Engineer: The target is an ECF-subfamily RNA polymerase sigma-24 subunit from Actinomycetota: MDSIDTDNDACRRRFELLFDRHRRSVLGYLLRRTDDPADAADALAETFLVAWRRVDDVPDGDDARPWLFGVARRVLANQRRGERRRTVLSERLGQELAVQLPAVEPRTDGDSARIRAALRRLSREDREVLLLAGWEELTPAQIAVVLGVRGVAVRSRLHRARRRLRAELEREDAAAEPASAGASAPPDRAVFAAPAAPGRPAPQRHMDLAKENVR

The starting design is a 70-residue minibinder: MSRRRGRFDFRDPEDIDRYVLEIYGEVQRYLRELGPDDEQVDDAIIAALNGETFEQAAARRAREARRRAA

How does it sit?

Analyst: Its first helix lays Tyr19, Ile23, Val27 and Tyr30 along a largely nonpolar target surface. In the preceding loop, Phe8 and Phe10 meet target Phe15, while Arg7 pairs with target Asp20. The second helix reaches target Arg116, Trp135 and Arg162. All structures and outcomes here are predicted, not measured.

Engineer: Do Glu26Met and Ala48Val give the target a stronger partner?

Analyst: No, a weaker one is predicted. Methionine cannot keep Glu26's salt bridges to target Arg23 and Arg24, a possible cost, though no reliable pose emerges.

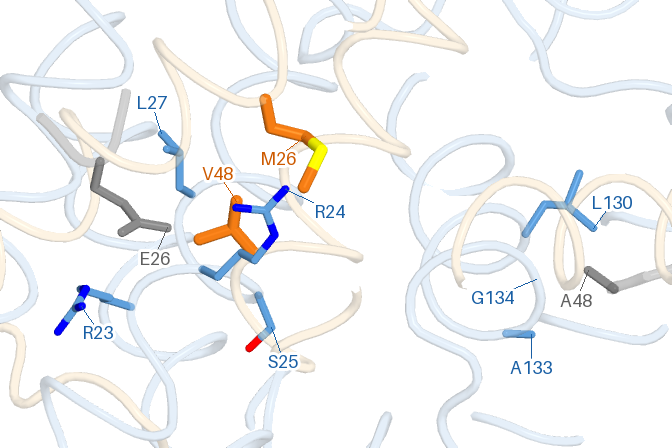
Glu26Met and Ala48Val are overlaid on the earlier pose near target Arg23, Arg24 and Ala133, with old side chains gray, new ones orange and target residues blue. Dashes in these pictures mark polar contacts in a single prediction; only those that persist from model to model count as bonds in the text.

Engineer: Do Arg11Leu and Asp42Lys strengthen the binder's hold?

Analyst: No, predicted binding gets far weaker. Asp42 bonds with target Ser112 and Arg116. Reversing its charge may outweigh any relief from removing Arg11 beside target Arg12.

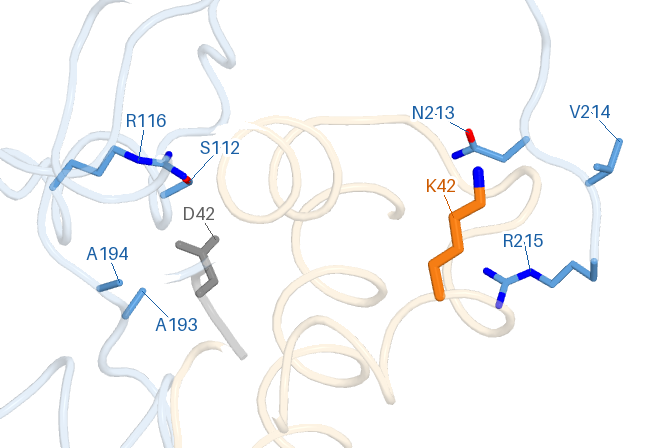
Asp42Lys is overlaid on the earlier pose near target Ser112 and Arg116.

Engineer: How would Arg7His and Gln40Arg change the interaction?

Analyst: They are expected to weaken it. Gln40 has no steady contact, so the likelier cost is Arg7's salt bridge to target Asp20, which a mostly neutral histidine replaces poorly.

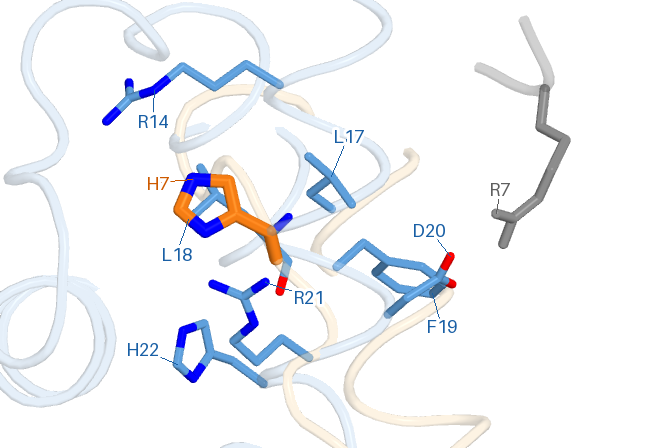
Arg7His is overlaid on the earlier pose near target Asp20.

Engineer: Do Phe8Tyr, Glu33Leu and Val41Ile make a stronger partner?

Analyst: No, a weaker one, as modelled. They add a hydroxyl near target Phe15, remove a salt bridge to target Arg24 and add bulk against target Trp135. Any could contribute.

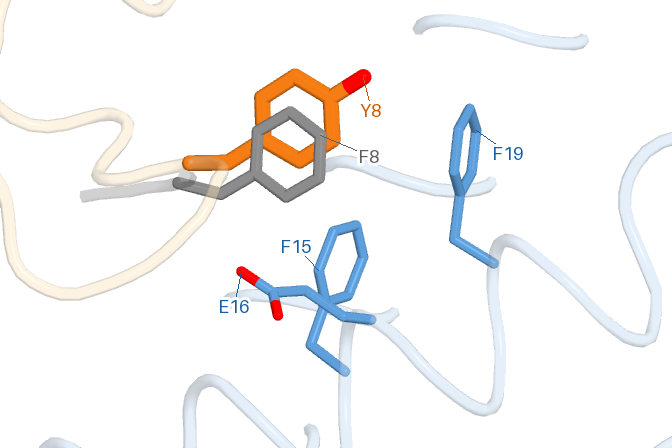
Phe8Tyr is shown with target Phe15, Glu16 and Phe19.

Engineer: Do Asp17Arg, Glu26Met and Ala48Val tighten the hold?

Analyst: Yes, predicted binding strengthens, and this becomes the working design. The pose shifts: Met26 rests against target Arg23 and Leu44, Val48 meets target Ala133, and Glu22 takes over a salt bridge to target Arg23. Only Asp17Arg separates this from the first trial, so it makes the difference in this combination, though its faint contact with target Leu93 doesn't explain why.

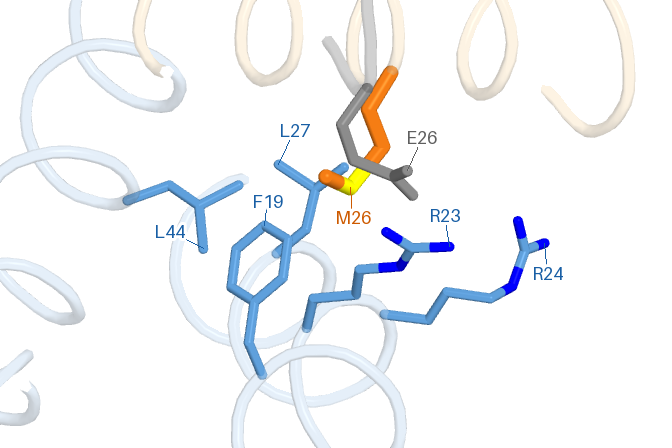
Glu26Met is shown with target Arg23, Arg24 and Leu44.

Engineer: What would Phe8Asp, Asp9Val and Leu31Phe do to the interaction?

Analyst: They are predicted to weaken it greatly. Aspartate probably cannot replace Phe8's ring against target Phe15 and Phe19, and a larger residue at binder position 31 may crowd target Pro37.

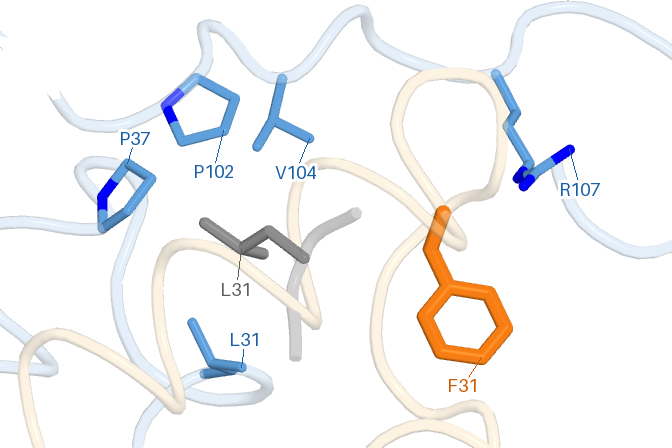
Leu31Phe is overlaid on the earlier pose near target Leu31, Pro37 and Pro102.

Engineer: Do Arg7Asn and Glu64Tyr offer a stronger partner than the working design?

Analyst: No, a far weaker one is predicted. Glu64 has no lasting contact, so suspicion again falls on losing Arg7's pairing with target Asp20.

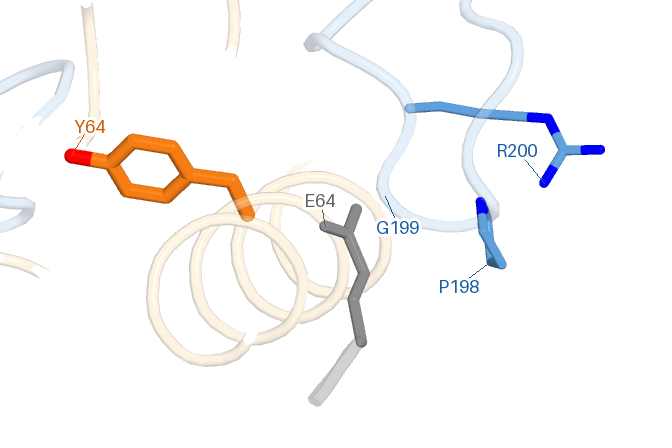
Glu64Tyr is overlaid on the earlier pose near target Pro198 and Arg200.

Engineer: Do Val41Ser and Arg61His strengthen binding?

Analyst: No, computed binding falls sharply. Serine offers less nonpolar surface to target Trp135, and histidine probably gives up Arg61's salt bridge to target Glu137.

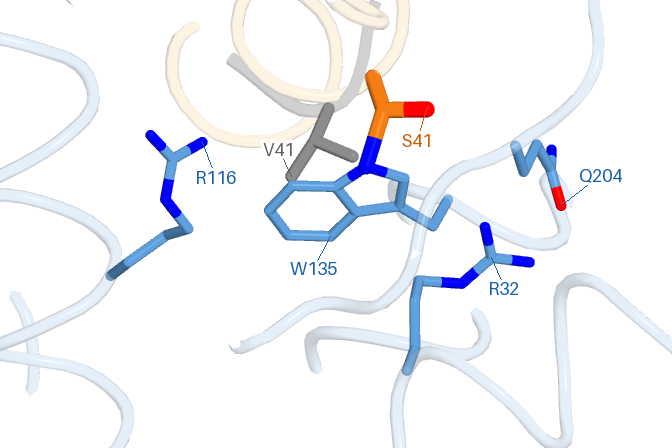
Val41Ser is shown with target Arg116 and Trp135.

Engineer: How would Pro36Ala and Phe54Pro affect the interaction?

Analyst: They are expected to weaken it severely. Pro36 only grazes target Arg107, but Phe54 lies against target Thr139, Pro140 and Leu158. Proline may sacrifice that packing.

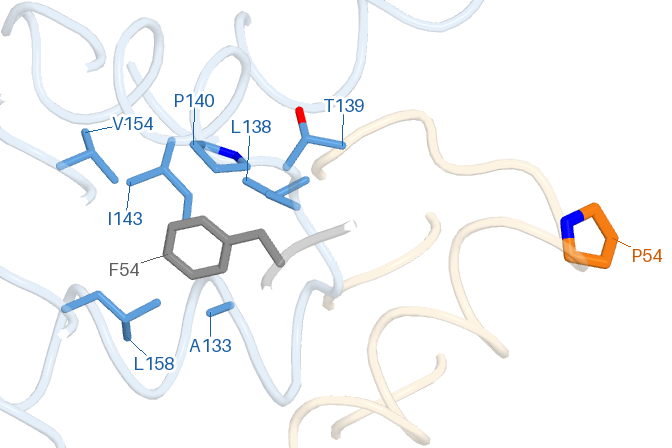
Phe54Pro is overlaid on the earlier pose near target Thr139, Pro140 and Leu158.

Engineer: Do Leu21Ala and Arg60Gln yield a stronger partner?

Analyst: No, a roughly equivalent one is predicted, so the working design stays. Leu21 contacts target Leu93 and Leu97, whereas alanine just brushes the latter. Arg17 settles against target Leu93, perhaps compensating. Binder position 60 has no steady contact either way.

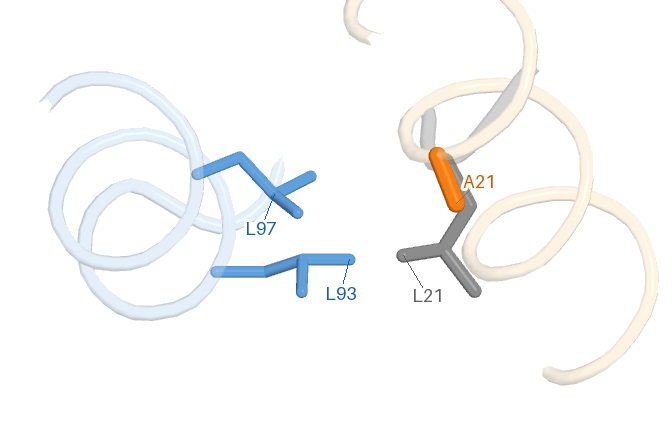
Leu21Ala is shown with target Leu93 and Leu97.

Engineer: Do Phe10Asp, Tyr19Met and Tyr30Ile improve the hold?

Analyst: No, modelled binding gets far weaker. The three lost rings cover target residues including Trp52, Phe19 and Leu27, respectively. Lost packing is plausible, but no single edit can be blamed.

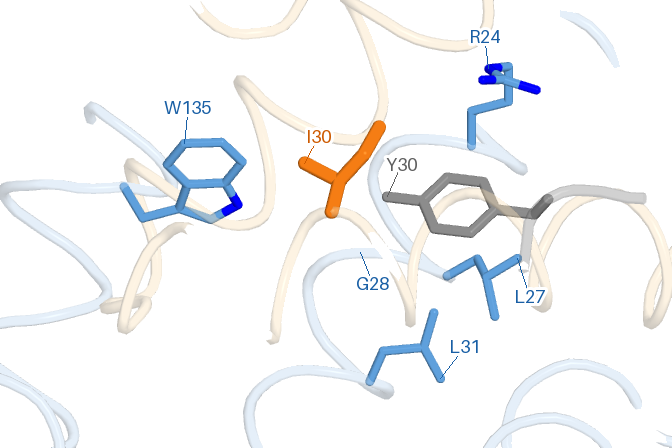
Tyr30Ile is overlaid on the earlier pose near target Arg24, Leu27 and Leu31.

Engineer: How would Val20Trp and Ile45Lys change the interaction?

Analyst: They are predicted to strengthen it, and both join the working design. Val20 touches target Leu89 and Leu93; in a shifted pose, tryptophan spans target Asp42, Ala45 and Ser90, perhaps filling space between helices. Lys45 trades isoleucine's contacts with target Ile115 and Leu131 for target Trp135. Neither edit is tested alone.

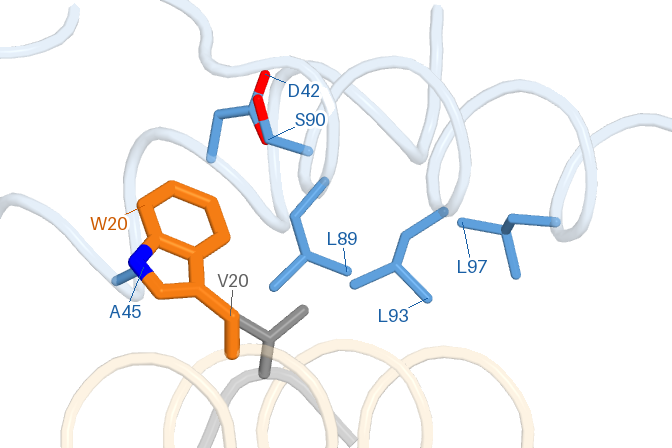
Val20Trp is shown with target Asp42, Ala45 and Ser90.

Engineer: Do Tyr24Ile and Tyr30Ile give the target a stronger partner?

Analyst: No, a weaker one is expected. Ile24 finds target Leu89, Ser90 and Leu93, but cannot make tyrosine's hydrogen bonds to target Asp42 and the target's Ala38 backbone. Ile30 no longer reaches target Leu31. Both losses may matter.

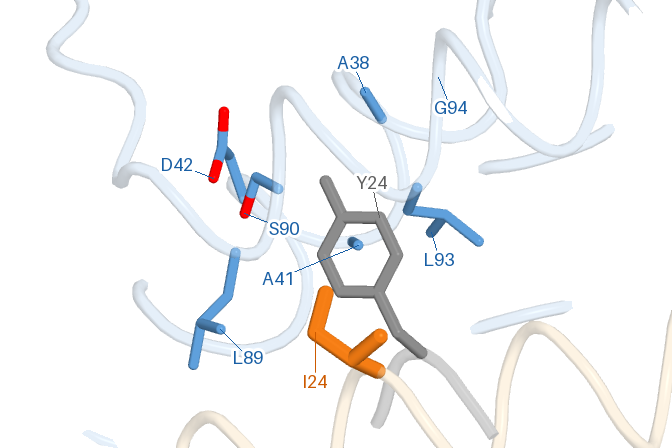
Tyr24Ile is shown with target Ala38, Asp42 and Leu93.

Engineer: Do Tyr19Met, Gln28Asn and Gly51Phe strengthen the grip?

Analyst: No, predicted binding gets much weaker. Methionine lacks Tyr19's hydroxyl for the target's Ala45 backbone, asparagine may fall short of target Gln100, and phenylalanine may strain the binder's loop.

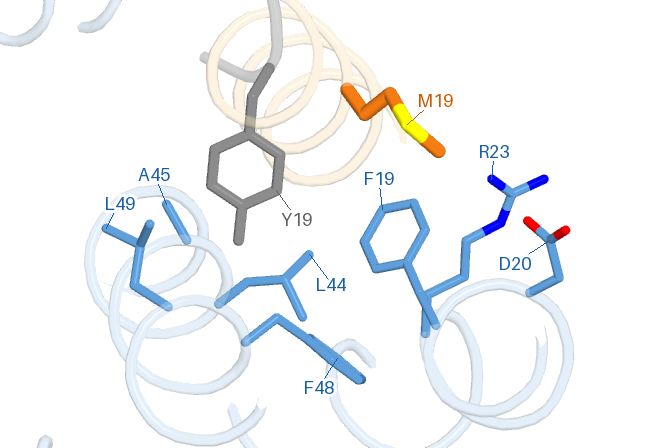
Tyr19Met is overlaid on the earlier pose near target Phe19, Ala45 and Leu49.

Engineer: What would Ile16Ser, Tyr24Phe and Gly51Tyr do?

Analyst: They are expected to weaken binding greatly. Ile16 and Gly51 scarcely reach the target, while phenylalanine forfeits Tyr24's hydrogen bonds. Losing the flexible glycine could also hurt, and there is no dependable pose to settle it.

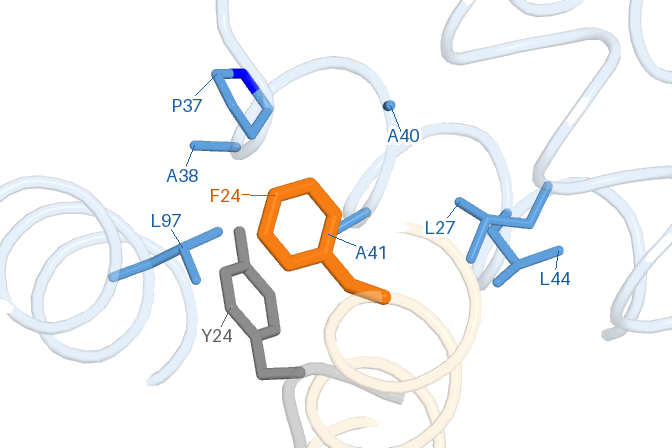
Tyr24Phe is overlaid on the earlier pose near target Ala38, Ala41 and Leu97.

Engineer: Do Asp42Arg and Phe54Pro make a stronger partner?

Analyst: Yes, a stronger one is predicted, and both are kept. Unlike in earlier trials at these positions, binder Asp42 and Phe54 now have no steady contacts to lose. Pro54 meets target Thr139, and the pose shifts so that Asp37 pairs with target Arg107 and Arg116. Arg42 finds no steady partner, so contacts leave its role unexplained.

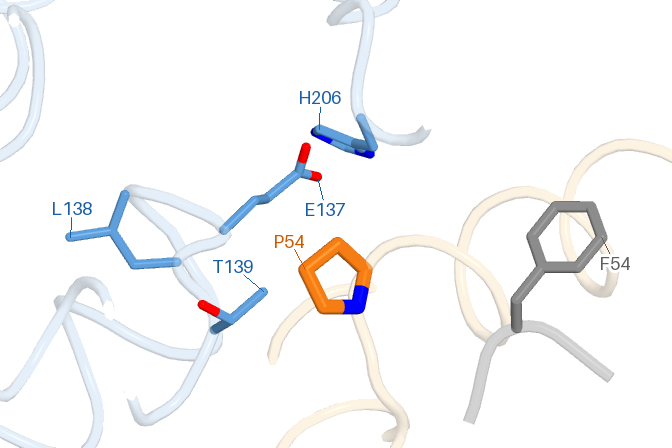
Phe54Pro is shown near target Glu137 and Thr139, with the old binder overlaid on the new pose.

Engineer: Which design is best overall?

Analyst: The one carrying Asp17Arg, Val20Trp, Glu26Met, Asp42Arg, Ile45Lys, Ala48Val and Phe54Pro, predicted to bind far better than the start: MSRRRGRFDFRDPEDIRRYWLEIYGMVQRYLRELGPDDEQVRDAKIAVLNGETPEQAAARRAREARRRAA

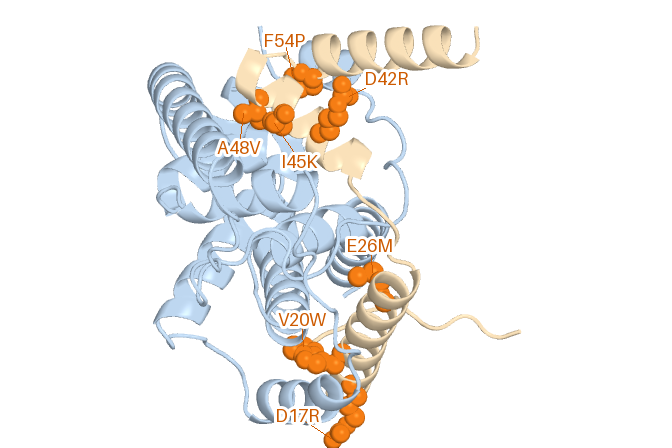
The final complex shows the target pale blue, the binder pale orange and side chains changed from the start as orange spheres.

Engineer: What does this target want from a binder?

Analyst: The predictions favor an aromatic core: Phe8 and Phe10 against target Phe15, Trp20 between target helices, and Tyr30 on target Leu27. Tyrosine suits positions 19 and 24, combining packing with hydrogen bonds to the target's Ala45 backbone and Asp42. Nonpolar Ile23, Met26, Val27 and Leu31 complete that binder face, and Val41 and Val48 pack along the second helix.

Around it, they favor complementary charges: Arg7 for target Asp20, Glu22 for target Arg23, Asp37 for target Arg107 and Arg116, and Arg61 for target Glu137. Arginine is also preferred to aspartate at binder position 17.

They disfavor aspartate in place of the loop phenylalanines, loss of the tyrosines and bulk at Gly51, though that evidence comes from grouped edits. Binder positions 42 and 54 appear to depend on context, so an edit is best judged against the current pose.